Q: How can a binder grip a helical surface where small alanines lie among greasy side chains, while a polar glutamine and nearby loops need hydrogen-bond partners? That is the problem at this site on tail completion protein gp17, from an unclassified Massilia.

The target sequence is: MSVHVSVQAAVGALASGRVFPLVADEDTVVPYVVFQVVGGDPMSFISGDRPGKQERRVQFSVWAKTTLEAHAIAAQIETALCATAELQTEVLTIAVDAFDEVTKYRGARQDFYLFC

The starting nanobody (VHH) is: DVQLVESGGGLVQPGGSLRLSCAYSGSIDNIYVVDWYRQAPGKERELVAGIILLDDDDADSTNYADSVKGRFTISRDSAKNTVYLQMNSLKPEDTAVYYCNALADRGGGFEPYWGQGTQVTVSS

Predicted structure:
Amino acid sequence: MSVHVSVQAAVGALASGRVFPLVADEDTVVPYVVFQVVGGDPMSFISGDRPGKQERRVQFSVWAKTTLEAHAIAAQIETALCATAELQTEVLTIAVDAFDEVTKYRGARQDFYLFC
Amino acid sequence: DVQLVESGGGLVQPGGSLRLSCAYSGSIDNIYVVDWYRQAPGKERELVAGIILLDDDDADSTNYADSVKGRFTISRDSAKNTVYLQMNSLKPEDTAVYYCNALADRGGGFEPYWGQGTQVTVSS
Repeated sequence: MSVHVSVQAAVGALASGRVFPLVADEDTVVPYVVFQVVGGDPMSFISGDRPGKQERRVQFSVWAKTTLEAHAIAAQIETALCATAELQTEVLTIAVDAFDEVTKYRGARQDFYLFC
Repeated sequence: DVQLVESGGGLVQPGGSLRLSCAYSGSIDNIYVVDWYRQAPGKERELVAGIILLDDDDADSTNYADSVKGRFTISRDSAKNTVYLQMNSLKPEDTAVYYCNALADRGGGFEPYWGQGTQVTVSS
């Protein structure tokens, strides 16, 4: 199962369903969520294991009108990922502030390991 | 210091309605998000609906899973420290244990708090 399918199944309802791989369209209204694979450890597979499953470092960026709203959505994402047992979620970072100088939107950014 | 109690579950016929309540107590000024999750037998726990309580404007921000949009409504009554899930047009596939989840700021990040769950059964 691809990272995109696994992530959408876990968190796709959040931010009014505005959860996008990699980039959102220029005119996307806040709040919205972008996620992307930013690393991972390609592991040797034991014979009989699920092919293609890896630890993937996935970064979630939440954009909103206020910093508190962005962090609230980041916390929903963390809770939803952790509630999805198949992902074996590891929280790698706390949610940290982000700011988009062009749009002036406030953001929250957080990285996870997901096994998918 | 944050406690959640769900109520309002039960047995209902298809097409019927139920209203679930999530009463929260403790340090309520720190509760910013309340979500409803459900878990059907043999399935993963899934997000059903959420409400963000941070907005001081006329409406709180709400989210819904596609499977419940148009049938379920999440709302709050701040005077009663309660979040509601109004469930209309219930279907057998809505049968599950429903859990309330609150996200509160506990210094350096939001922490989830879970209720004990309430059973909803939709059956003829």

A: It has to cover nonpolar surface without stranding polar groups. All structures and binding effects here are model predictions, not experimental findings. Numbering runs sequentially along each chain, with no antibody scheme.

At the start, the binder's three CDR loops meet the target helix around L68 to T79, and its framework reaches target loops near L14 and A85. Each design is compared with its parent, the best design so far.

Q: What happens with Y32->D in CDR1 and P112->V in CDR3?

A: Predicted affinity falls sharply. In the parent, binder Y32 rests against target L68, and binder P112 only grazes target T79. The new design has no reliable binding pose, so its contacts cannot be read. A charge beside leucine may be costly, but the two edits cannot be separated.

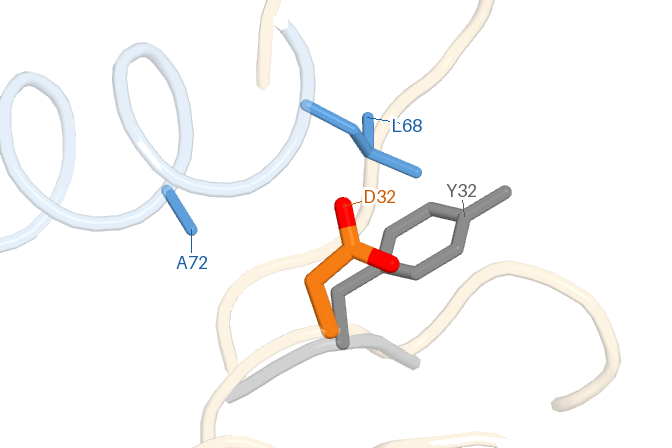
Y32->D overlaid on the parent's pose, with the old side chain gray, the new one orange, and target L68 and A72 blue. Throughout, dashed lines are the polar contacts of just the one model drawn; some don't hold up in repeat predictions, and the text doesn't count them.

Q: And Y32->L alone?

A: It ranks far worse. Leucine keeps a nonpolar side chain where tyrosine meets target L68, yet the binder can no longer be placed with confidence. In this parent, hydrophobic character alone seems insufficient to replace the ring.

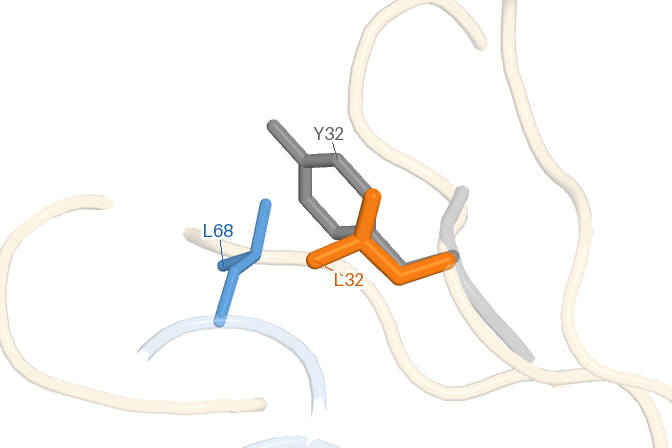
Y32->L beside target L68, overlaid on the parent's pose.

Q: What about D35->Y in CDR1 with P112->L?

A: Computed binding goes down steeply, and the pose becomes uncertain. Binder D35 hydrogen-bonds to target Q76 in the parent, and the much longer tyrosine probably cannot reproduce that geometry. Replacing the rigid proline near target T79 may also contribute.

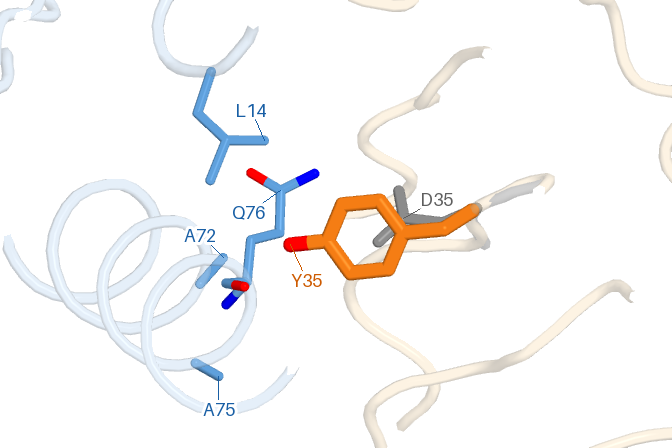
D35->Y on the parent's pose, with target L14, A72, A75 and Q76.

Q: How do N101->T and L103->Q, both in CDR3, fare?

A: The pair is expected to reduce affinity greatly. Binder N101 only brushes target T79, whereas binder L103 lies against target A75 and Q76. A polar amide may suit that patch poorly, though there is no dependable pose to check and either edit could be responsible.

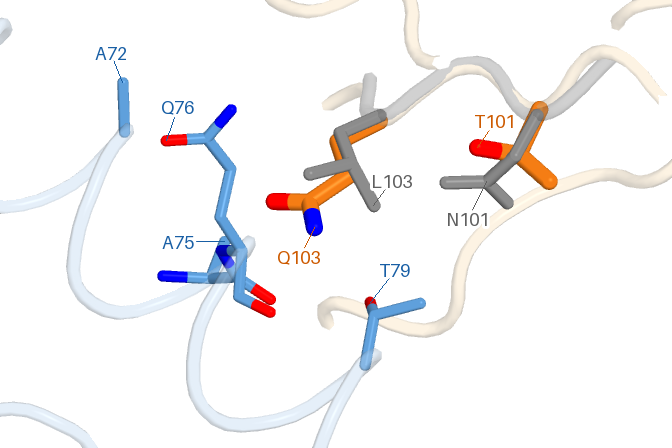
L103->Q and N101->T on the parent's pose, near target A75, Q76 and T79.

Q: Suppose L103->H is combined with F110->R, also in CDR3?

A: That design ranks far worse, with no settled placement. The parent's F110 spreads across target L68, H71, A72 and A75, next to the patch under binder L103. Polar and charged replacements plausibly make a poor cover for this largely nonpolar stretch.

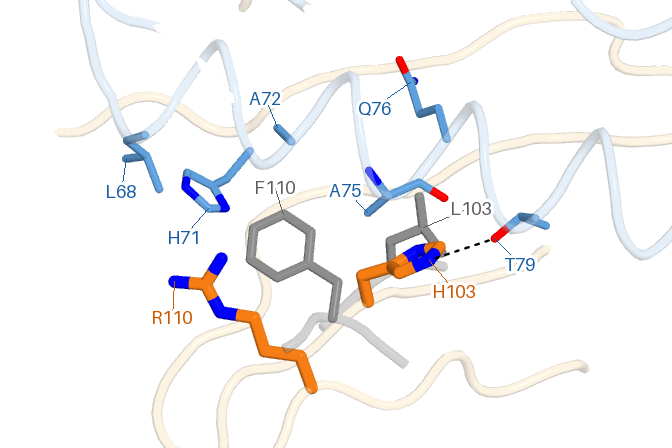
L103->H and F110->R with target L68, H71, A72, A75 and Q76.

Q: What does F110->Y do by itself?

A: Predicted affinity falls a long way. The edit adds only a hydroxyl to the ring lying over target H71 and its neighbours, but no trustworthy complex emerges. The hydroxyl may lack room or a hydrogen-bond partner.

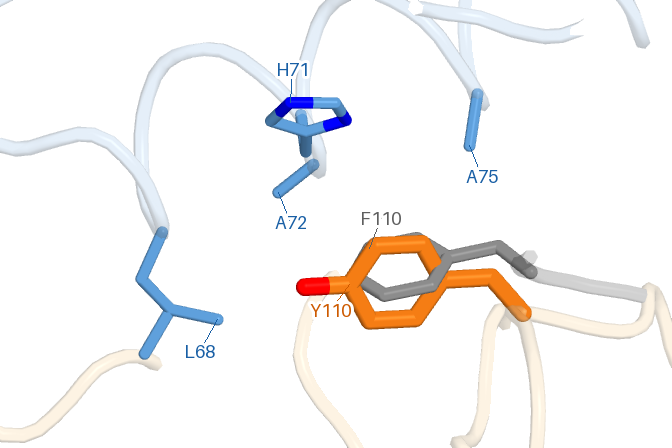
F110->Y with target L68, H71, A72 and A75.

Q: And L103->Y together with F110->L?

A: Computed binding goes far down. These binder positions share contact with target A75 in the parent, and exchanging their aromatic and aliphatic characters leaves the pose unresolved. The two shapes do not appear interchangeable.

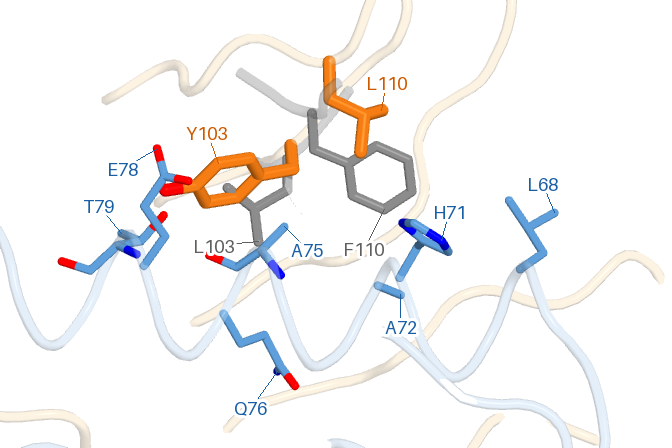
F110->L and L103->Y on the parent's pose, with target H71, A72, A75 and Q76.

Q: What if F110->L is the only edit?

A: It too ranks far worse, and its position on the target is unclear. Leucine is hydrophobic but lacks phenylalanine's broad, flat face, which may be what fits against target H71 and the adjacent alanines.

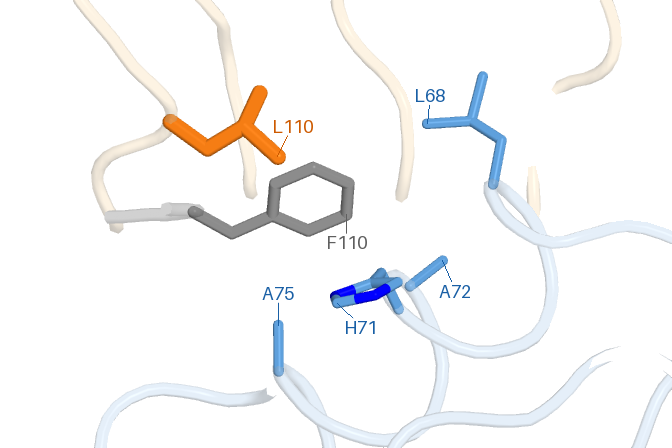
F110->L on the parent's pose, with target L68, H71, A72 and A75.

Q: In CDR2, how does L54->I do?

A: It is expected to reduce affinity severely. Binder L54 touches target L68 in the parent, while the isoleucine design has no credible pose. Moving a branch closer to the backbone could disturb the loop, but the contacts do not explain so large an effect.

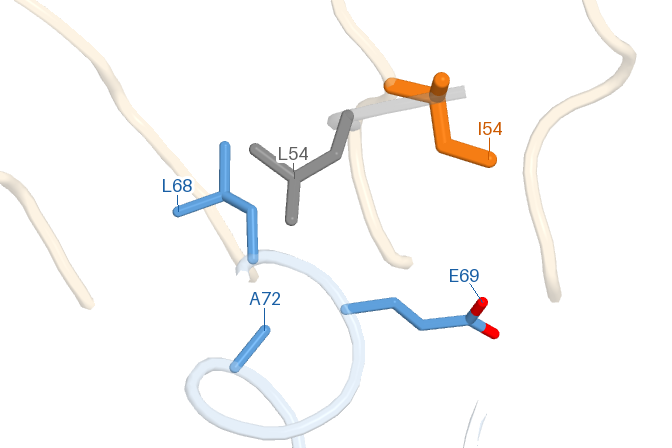
L54->I on the parent's pose, near target L68, E69 and A72.

Q: What comes of I52->G in CDR2 with N101->L?

A: Predicted affinity falls heavily, and the binder's placement is doubtful. Glycine removes the side chain that meets target I73 and may loosen the loop. The leucine introduced near target T79 could matter as well.

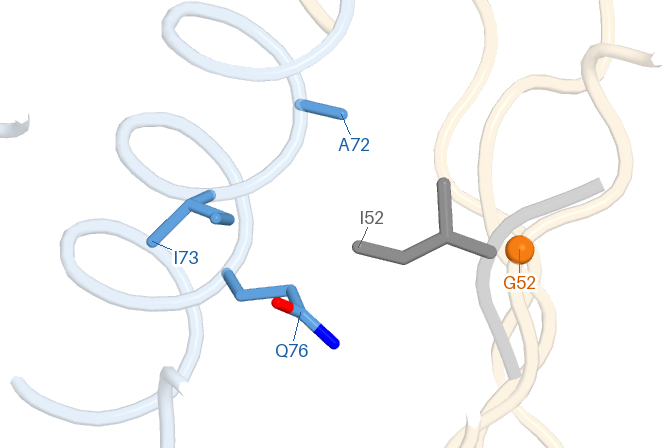
I52->G on the parent's pose, with target A72, I73 and Q76.

Q: And L103->M?

A: This ranks far worse, without a convincing pose. Methionine is nonpolar but unbranched and flexible, so the surface at target A75 and Q76 may need a more definite shape, such as leucine supplies. The starting design remains the parent.

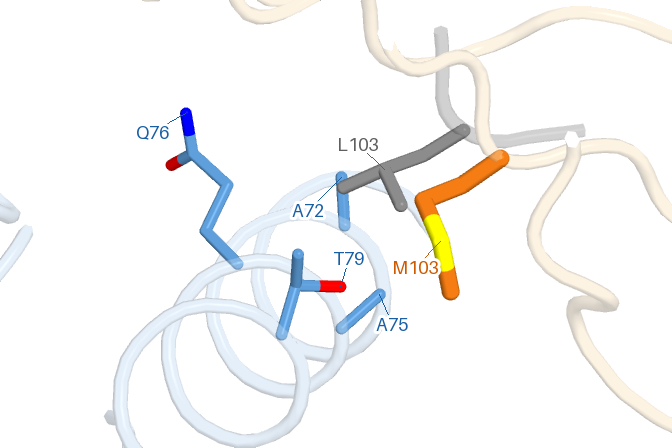
L103->M with target A72, A75, Q76 and T79.

Q: What does V33->A in CDR1 do?

A: Predicted affinity rises, and this design becomes the parent. Valine contacts target A72 and Q76, while alanine keeps only Q76. Binder D35 now nestles against target Q76 in addition to hydrogen-bonding with it. Removing two methyl groups may let CDR1 settle more closely around the glutamine.

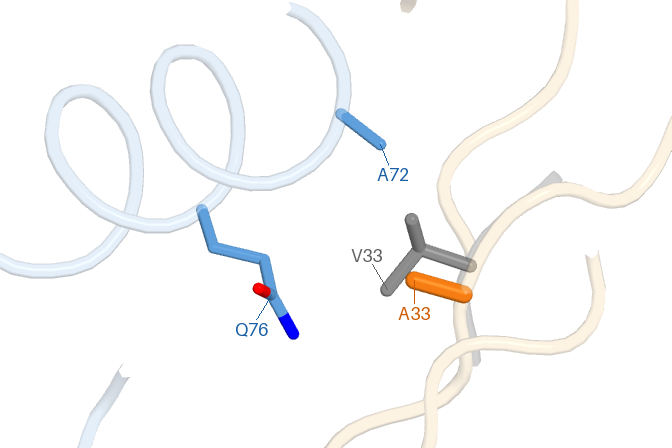
V33->A with target A72 and Q76.

Q: From there, what about I52->F with L103->V?

A: Computed binding goes down. Binder F52 presses on target A72, I73 and Q76, which isoleucine only skims in this parent. However, the shorter V103 loses target A75 while keeping Q76, and binder D35 loses its close packing with that glutamine. The extra aromatic contact apparently fails to compensate, or itself disturbs the fit.

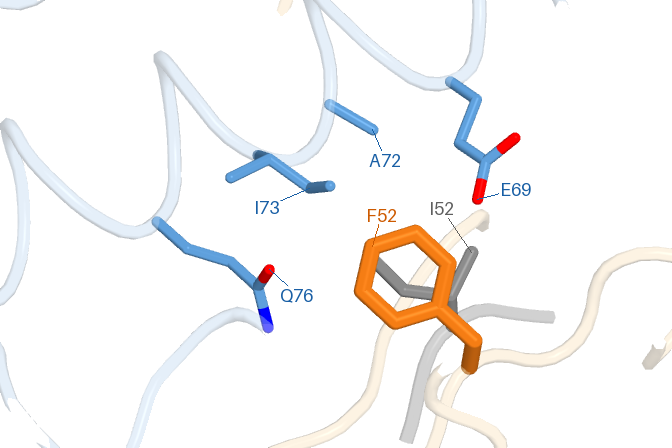
I52->F with target E69, A72, I73 and Q76.

Q: How does Y32->L fare alongside P112->A?

A: It ranks better, and both edits carry forward. Binder L32 still meets target L68, binder A112 stays at the margin of target T79, and binder F110 loses its contact with target L68. Those contacts do not explain the gain. Y32->L alone ranks far worse in the starting design, so its effect seems to depend on alanine at binder position 33, 112 or both.

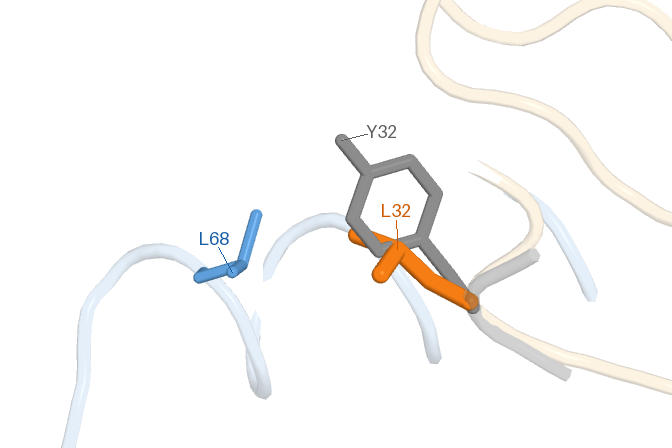
Y32->L beside target L68.

Q: What about A33->T with F110->Y?

A: Together they are expected to reduce affinity. Binder T33 keeps the contact with target Q76, while binder Y110 holds target H71 and A75 but loses A72. The result fits a preference for a small residue at 33 and a plain phenyl ring at 110, without showing which matters more.

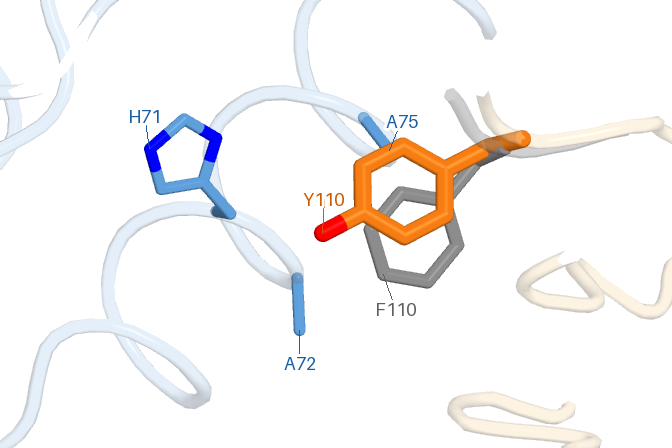
F110->Y with target H71, A72 and A75.

Q: And D35->T with D105->W in CDR3?

A: Predicted affinity falls. Threonine loses aspartate's hydrogen bond to target Q76 and hardly reaches that residue. Tryptophan, like the aspartate it replaces, makes only glancing contact with target L68. Elsewhere, binder W114 gains target A83, and binder E44 loses packing against target T84 and A85. The missing hydrogen bond is a plausible cause, though it is not isolated.

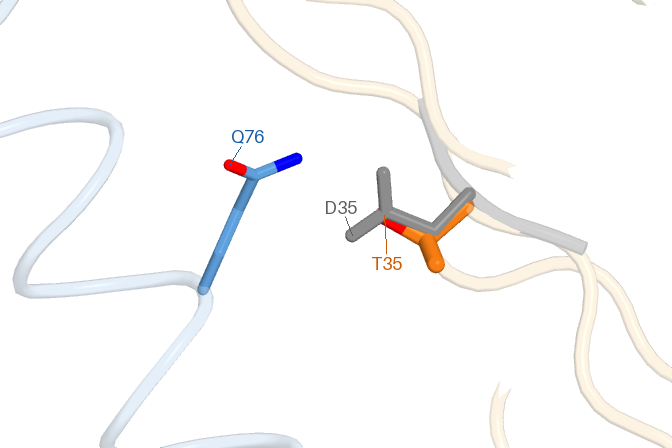
D35->T beside target Q76.

Q: What happens with L32->V and L103->I?

A: The pair is expected to enhance affinity, and this becomes the parent. Binder position 32 shifts its contact from target L68 to A72, while binder I103 retains target A75 and Q76. Binder W114 picks up target A83, and binder F110 gives up target A72. Both new side chains branch near the backbone and may seat the loops differently on the helix, but neither can be credited alone.

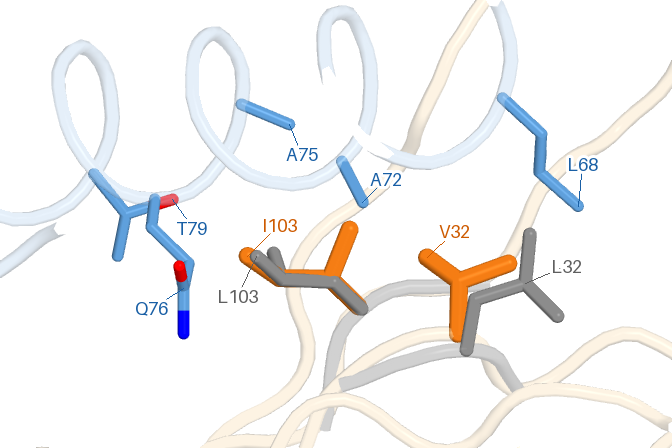
L103->I and L32->V with target L68, A72, A75, Q76 and T79.

Q: How does A33->L do?

A: Computed binding goes down sharply. Leucine reaches target A72 as well as Q76, but binder V32 loses its own hold on A72. Farther away, binder N63 loses its hydrogen bonds to the backbone of target A15 and S16, while a backbone hydrogen bond appears between binder T62 and target S16. Added bulk at 33 seems to shift the binder enough to disturb its framework contacts.

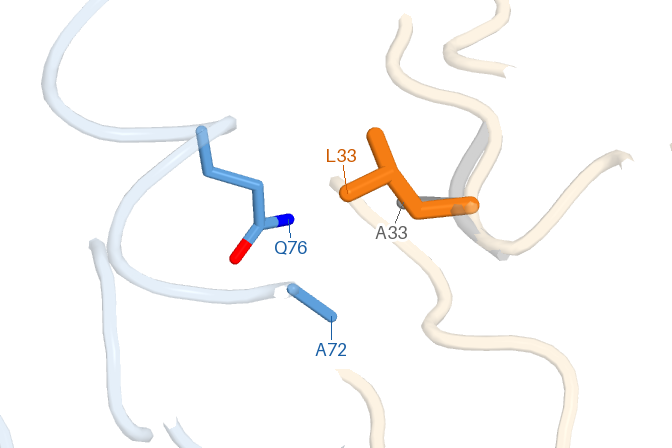
A33->L with target A72 and Q76.

Q: And I52->T with F110->V?

A: That ranks far worse, with no reliable arrangement of the complex. In the parent, binder I52 covers target I73 and Q76, and binder F110 covers target H71 and A75. Both replacements are smaller, and threonine is more polar, so lost nonpolar packing is a reasonable inference.

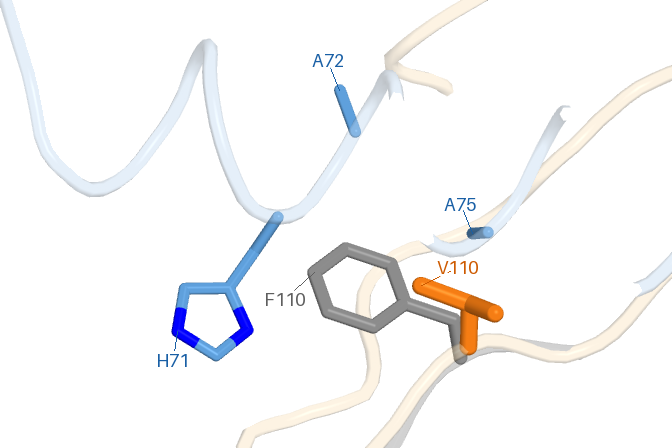
F110->V on the parent's pose, with target H71, A72 and A75.

Q: Which design is best overall?

A: It is the one carrying Y32->V, V33->A, L103->I and P112->A relative to the start. It ranks far better than the starting design, and its interface is predicted with confidence.

Its sequence is: DVQLVESGGGLVQPGGSLRLSCAYSGSIDNIVAVDWYRQAPGKERELVAGIILLDDDDADSTNYADSVKGRFTISRDSAKNTVYLQMNSLKPEDTAVYYCNAIADRGGGFEAYWGQGTQVTVSS

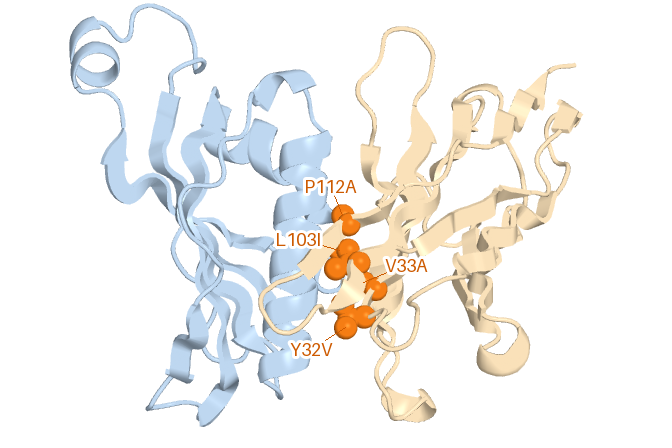
The whole final complex, with the target pale blue, the binder pale orange and side chains that differ from the start as orange spheres.

Q: What does this target want from a binder?

A: The predictions favor closely fitted nonpolar side chains around a hydrogen bond to target Q76. Binder D35 supplies that bond, with a small alanine at 33 nearby. Binder I52 covers target I73 and Q76, binder I103 covers target A75 and Q76, and binder F110 lays its ring against target H71 and A75. Valine at 32, which meets target A72, is supported only in combination with other edits, as are I103 and A112.

The unedited framework extends the modelled interface. Binder L47 and N63 meet target L14, and binder W114 meets target T79 and A83. Hydrogen bonds to the target backbone run from binder Y37 to A80, from binder E44 to A85 and E86, and from binder N63 to A15 and S16. Binder E44 also sits near the like charge of target E86, an untested concern.

The predictions argue against bulk at binder position 33, against replacing F110, and against L54->I or L103->M, however conservative they look. Paired edits also caution against giving up D35, shrinking I52 or making position 103 polar. Shape appears to matter as much as hydrophobicity, and a side chain disfavored in one parent can be acceptable once other positions change.